# Shaping a minibinder against a DUF2946 family protein

Our target was a DUF2946 family protein from Betaproteobacteria, possibly just one domain of it: MDELVARSLAKWPNVPAVYGWLALDRRGNWRIKGQRISNVALREFIARNYECDSQGRWFFQNGPQRVYVSLAYTPLVVHYDADRLFDQCGRPFGCDTIYQDDEGSVLIAAGGRIALLDDRELARFADQAEPLARITRSEVPLRFGFVPEPKP

We started from this 88-residue minibinder: MKITKKYKPEEIKEYLEEAKEGLKELGLTDEDFKEFTDAQIAVLFLIFALPPYVEKIREEFGLTDEQAAELGREMWNIGLNIYRQLEQ

In silico complex, binder last:
Amino acid sequence: MDELVARSLAKWPNVPAVYGWLALDRRGNWRIKGQRISNVALREFIARNYECDSQGRWFFQNGPQRVYVSLAYTPLVVHYDADRLFDQCGRPFGCDTIYQDDEGSVLIAAGGRIALLDDRELARFADQAEPLARITRSEVPLRFGFVPEPKP
Amino acid sequence: MKITKKYKPEEIKEYLEEAKEGLKELGLTDEDFKEFTDAQIAVLFLIFALPPYVEKIREEFGLTDEQAAELGREMWNIGLNIYRQLEQ
């Protein structure tokens, strides 16, 4: 975005961080107070500025303003495009380990990060010759170091 | 943040029209606005459009860094109060 705007607004003393307004659902949709954001420009803007702090809290950075994201599950949600995985920000995602959780969801770990597989892709795993590694949904945030619901 | 001022319906309408104009500069359309409540439009403005809106005014009126920061704080407080009023 405009660097002069960012520099000017970075001098904004005490810009409040935002909590509970922006969310990521289990299919990788961004939501504002429950409403899905379908506008491509806004989705791309969020995607370019989506980051994690040292405490495992994920946020959208808009200049000096930090907008923390409420996660339905994982901070990244992946889907296949052809035979490659991409997260909700359009970035490639690897595949080191595939887990199935106790609710039947598939999670994919790569490079120390964890991503929920979009449930519309589950058919790819319907006929597994060997069982997937097991994981319990409740252990995922601690094990992979993220905070599902950031708070002030 | 505590709500300290109530706005009249006409003031809220004027604010929302300005918020929509700022959001249109980011690529939203009138069709997009149909998907959102007025409270959600206020949130969209605060989250996405406020910094570039302040910079536009800074450039137009030749504001200093301090004046622009003060404008941003004032607009944040106004938008938050309107959002909270619309949500109630």

The site combined target helix residues L42, F45 and I46, strand residues including I32, F60 and N62, and loops carrying W12, W21, K33 and N39. The binder met it mainly with its third and fourth helices, plus its second helix and nearby loops. All structures and binding effects here were computed rather than measured, and may be mistaken.

A script chose the replacements, and each mutant was compared with its parent, the best design up to that point.

## The third helix and the loop beside N39

We began with V43A, whose predicted binding strength was higher than the parent's. In the third helix, valine had rested against target W21, I32 and K33; alanine kept W21 and I32. Elsewhere, binder Q40 picked up target Q35, and binder E55 and A68 reached W12, while binder W76 lost W21 and Q65. Perhaps the smaller side chain let the helices settle differently. V43A was carried forward.

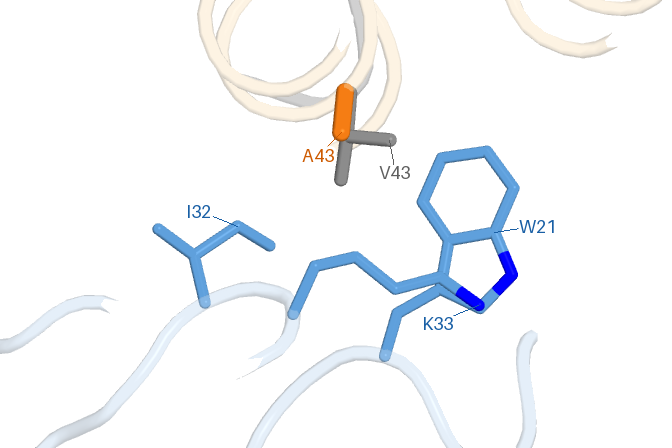
V43A with target W21, I32 and K33, showing the old side chain in gray, the new one in orange and target residues in blue. Only one of the repeated predictions is pictured each time, with dashes for its possible hydrogen bonds; the text goes by what most predictions agree on, which may be fewer bonds.

According to the structural model, L28E sharply decreased binding. This loop leucine had lain against target N39 and L42, and with glutamate the complex could not be placed reliably. A charge probably made a poor partner for the greasy L42.

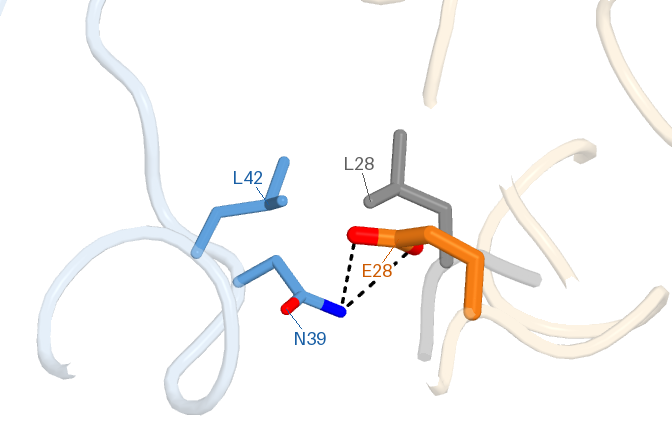
L28E with target N39 and L42.

The T4N+R84N mutant was predicted to boost affinity, and became the parent. Neither binder position, one in an early loop and one in the fourth helix, touched the target consistently before or after. The contacts did not explain the gain.

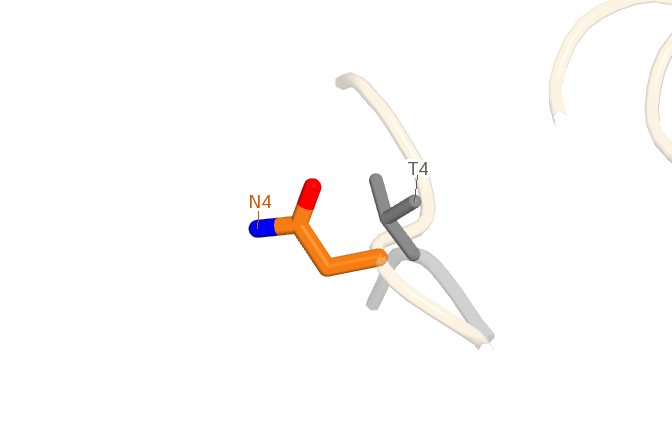
T4N, with no target residue near enough to draw.

Introduced into this new parent, L28E was a major setback for predicted binding. This time we had a pose to inspect: glutamate no longer held N39 or L42. Binder Q40 and Y83 gained hydrogen bonds to target K33, and R58 reached K11, but binder E35 lost its bond to S38 and P51 left Q65. The new contacts apparently could not make up for the leucine.

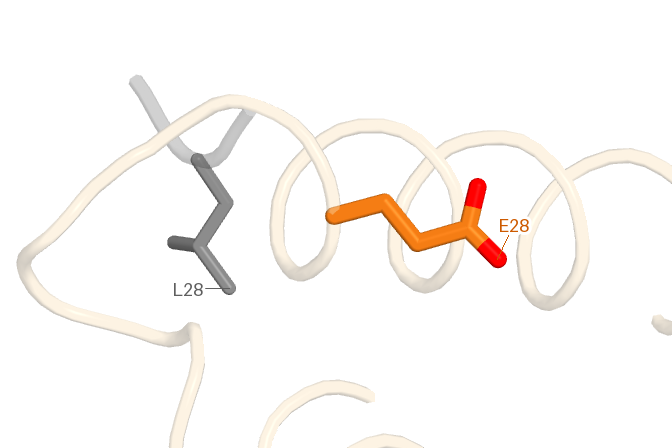
L28E with the old binder laid onto the new pose, and no target residue near enough to draw.

## The hydrophobic patch and the tryptophans

Compared with the parent, F48L+A68D produced far looser modelled binding, with no dependable pose. Binder F48 had nestled among target I37, L42, F45, I46 and F60, its backbone hydrogen-bonded to N62, while A68 had sat against W12. Leucine might have underfilled that patch, or aspartate might have been unwelcome beside the tryptophan; the pair left us unable to tell.

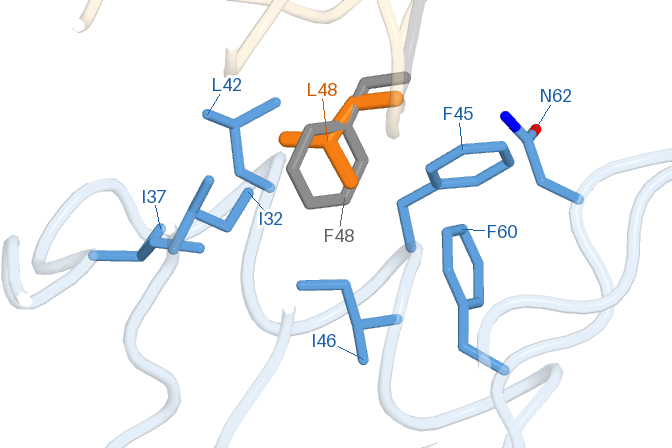
F48L with target I32, I37, L42, F45, I46, F60 and N62.

Binding for the A68G mutant was predicted to be much weaker than for the parent. Alanine's methyl group had pressed on target W12, which glycine only grazed. Glycine also tends to destabilize helices, so the fourth helix may have lost both a contact and some firmness.

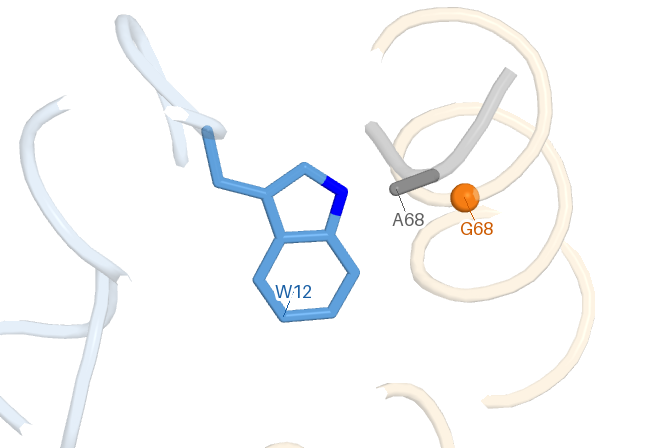
A68G with target W12.

In the model, L26D+L28Q greatly decreased binding and left the pose uncertain. Binder L26, in the first helix, had shared target L42 with L28, which also touched N39. Making both polar presumably stripped the nonpolar cover from L42, though their separate effects were unknown.

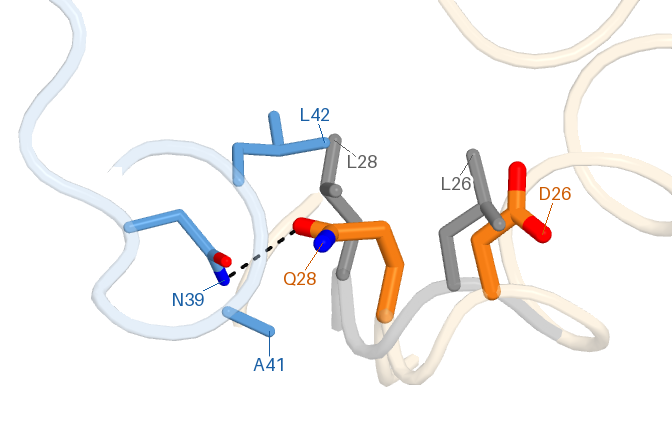
L26D+L28Q with target N39, A41 and L42.

The Q40R+Y83E mutant severely compromised predicted affinity. Binder residue 40, in the third helix, moved from target Q35 to K33. In the fourth helix, tyrosine had lain against W21 and K33, whereas glutamate formed a salt bridge with K33 and gave up W21. The pose shifted, with binder W76 gaining P16 and I47 losing F60. So a new salt bridge did not guarantee a better design.

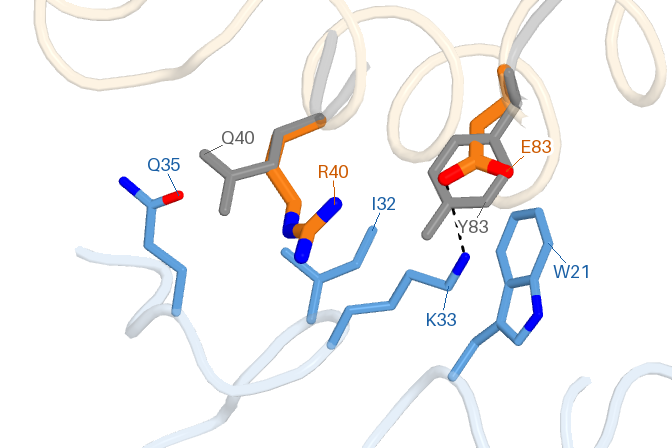
Q40R+Y83E with target W21, I32, K33 and Q35, and the old binder laid onto the new pose.

L26W+Y83W was a large setback for computed binding, and gave no trustworthy pose. Tryptophans replaced the leucine against target L42 and the tyrosine against W21 and K33. Both positions kept substantial nonpolar surface, so excess bulk at either was a plausible cause.

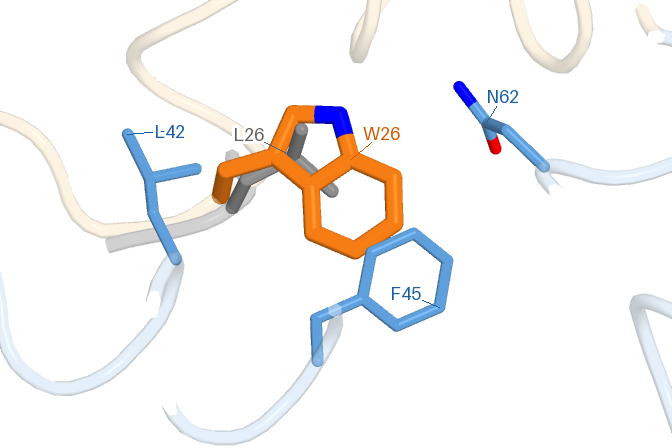
L26W with target L42, F45 and N62.

## Around the edges of the interface

Set against the parent, G22P+Y53E produced tighter predicted binding, and both replacements were kept. These positions, in the first and third helices, made no lasting target contact in either form, and binder I47 actually lost a contact with target V18. The contacts offered no explanation, and neither replacement could claim the credit alone.

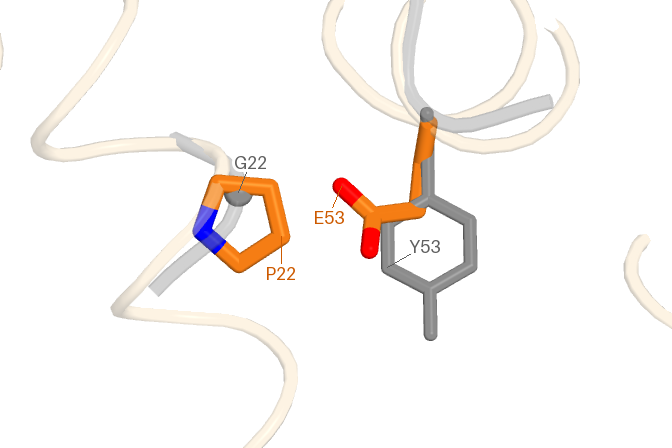
G22P+Y53E, with no target residue near enough to draw.

Predicted binding strength for L28V+W76N fell far below the parent's, and no reliable pose emerged. Valine shortened the side chain that had reached target N39 and L42. Asparagine removed the fourth helix's broad ring from V18 and W21. Either loss of nonpolar surface could have mattered.

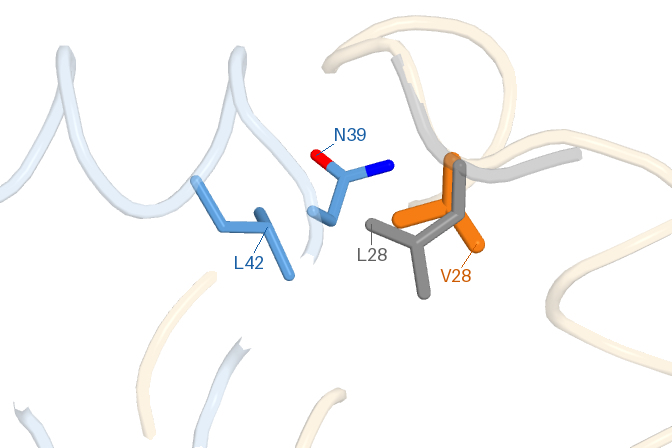
L28V with target N39 and L42.

The model had L46N+E55T decreasing binding substantially. In the third helix, L46 had leaned on target W21, whereas asparagine merely brushed W21 and Q65. Binder E55 had only skimmed S8 and W12, and threonine skimmed S8 alone. Binder D65 also lost K11. The leucine seemed the likelier loss, but it was not tested alone.

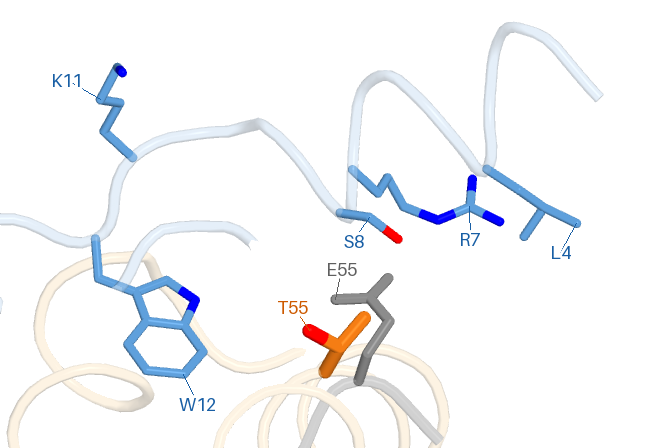
E55T with target L4, R7, S8, K11 and W12.

The D32M replacement was predicted to compromise affinity badly, leaving no convincing pose. From the second helix, aspartate had touched target N39 and hydrogen-bonded to it. Methionine is a poor hydrogen-bond partner, which suggested that this spot needed a polar group.

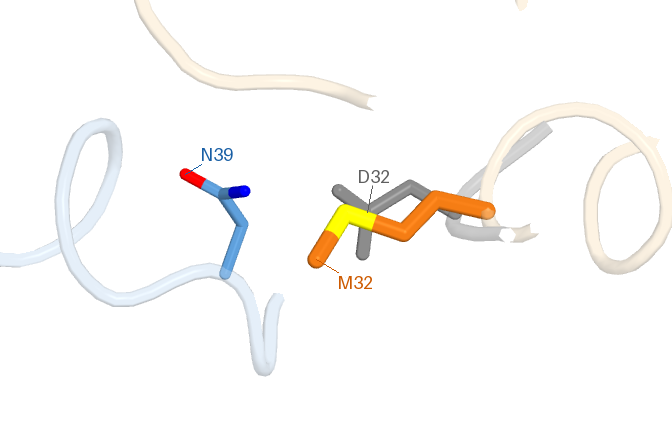
D32M with target N39.

## Facing the target's loops

In this binder, E59Y+A69F was a setback for expected binding. Position 59, in the third helix, stayed clear of steady contact. In the fourth helix, A69 had just grazed target W12, while phenylalanine reached V15 and P16. However, binder I47 lost F60 and D65 lost K11. The larger ring may have won its contacts at the expense of the fit elsewhere.

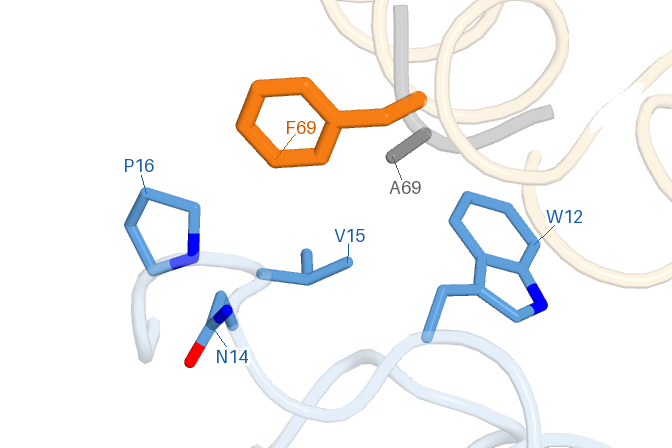
A69F with target W12, N14, V15 and P16.

Q40R alone, compared with the parent, produced tighter modelled binding and was carried forward. Glutamine had simply rested on target Q35. Arginine kept that contact and added hydrogen bonds to the backbone of I32, Q35 and R36, a job that suits its long reach and multiple donors. Binder A69 gained P13, although D32's packing on N39, F36's on Q35 and A43's on I32 were lost. In hindsight, Y83E looked the likelier problem in Q40R+Y83E, though that mutant had a different parent.

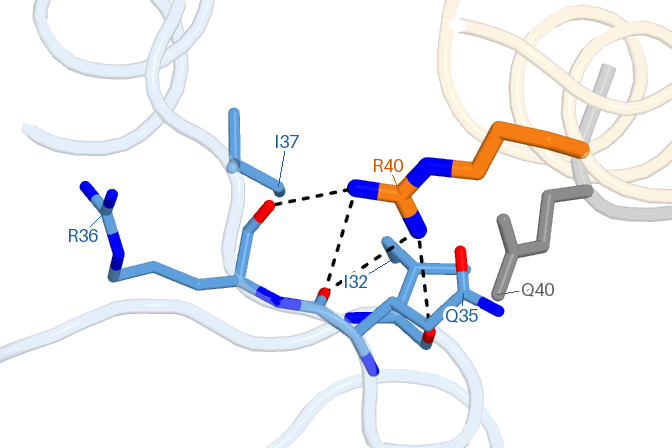
Q40R with target I32, Q35, R36 and I37.

Binding for V54Q came out far weaker than for the parent in the prediction. Both side chains touched target W12 from the third helix, but binder I47 lost F60, A69 lost P13, and R73 lost its hydrogen bond to the N14 backbone. The longer, polar glutamine may have disturbed how the binder sat against that loop.

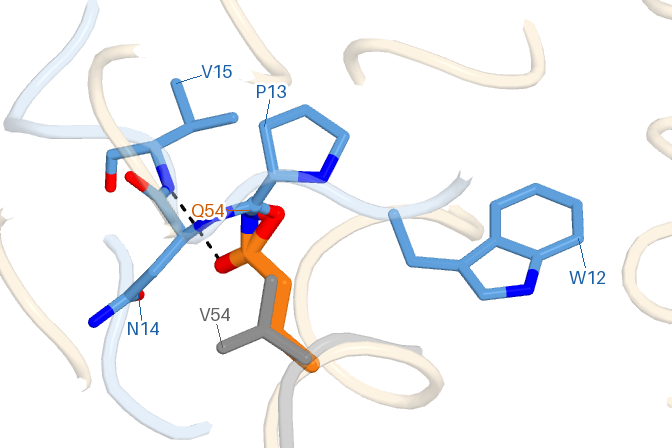
V54Q with target W12, P13, N14 and V15, and the old binder laid onto the new pose.

According to the model, L28K drastically decreased binding. With lysine replacing the leucine against target N39 and L42, the pose was unresolved. Both signs of charge had now fared poorly here, pointing to a need for leucine's nonpolar shape.

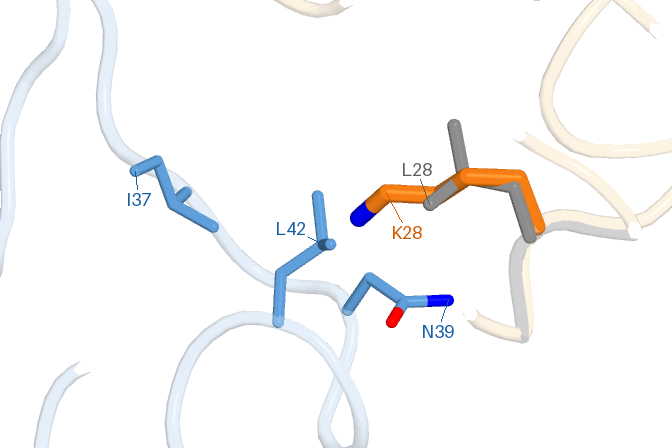
L28K with target I37, N39 and L42, and the mutant laid onto the earlier design's pose.

## What the target favored

The best design carried T4N+G22P+Q40R+V43A+Y53E+R84N. Its predicted binding was far better than the starting design's, and its interface was modelled with confidence.

Here is its sequence: MKINKKYKPEEIKEYLEEAKEPLKELGLTDEDFKEFTDARIAALFLIFALPPEVEKIREEFGLTDEQAAELGREMWNIGLNIYNQLEQ

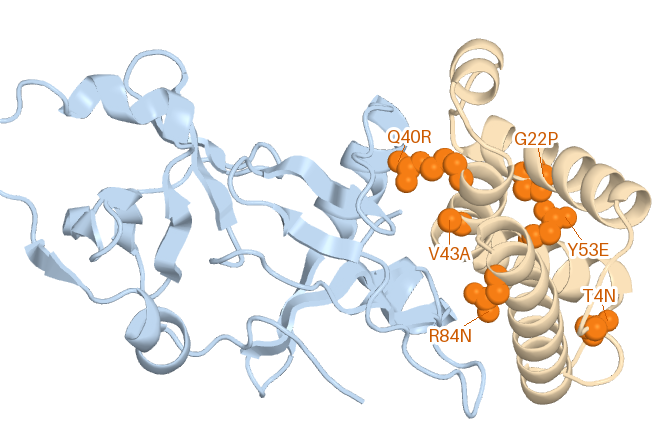
The final complex, with the target pale blue, the binder pale orange and side chains that differ from the start as orange spheres.

The predictions favored a hydrophobic center, with binder F48 in the patch around target L42, F45 and F60, I47 beside it, and both backbones bonded to N62. Binder L46, W76, L80 and Y83 covered target W21. Support for these residues came from contacts and paired replacements, so their individual importance remained uncertain.

Single replacements spoke more clearly. The predictions favored leucine at binder position 28 against L42, and compact nonpolar side chains elsewhere: alanine at 43 by W21, and valine at 54 and alanine at 68 by W12. Among polar contacts, they favored aspartate at 32 for N39 and arginine at 40 for the backbone around Q35.

They argued against charge at 28, methionine at 32, glutamine at 54 and glycine at 68. More tentatively, they discouraged bulkier rings at 26, 69 and 83, and trading nonpolar contact with W21 for polar side chains.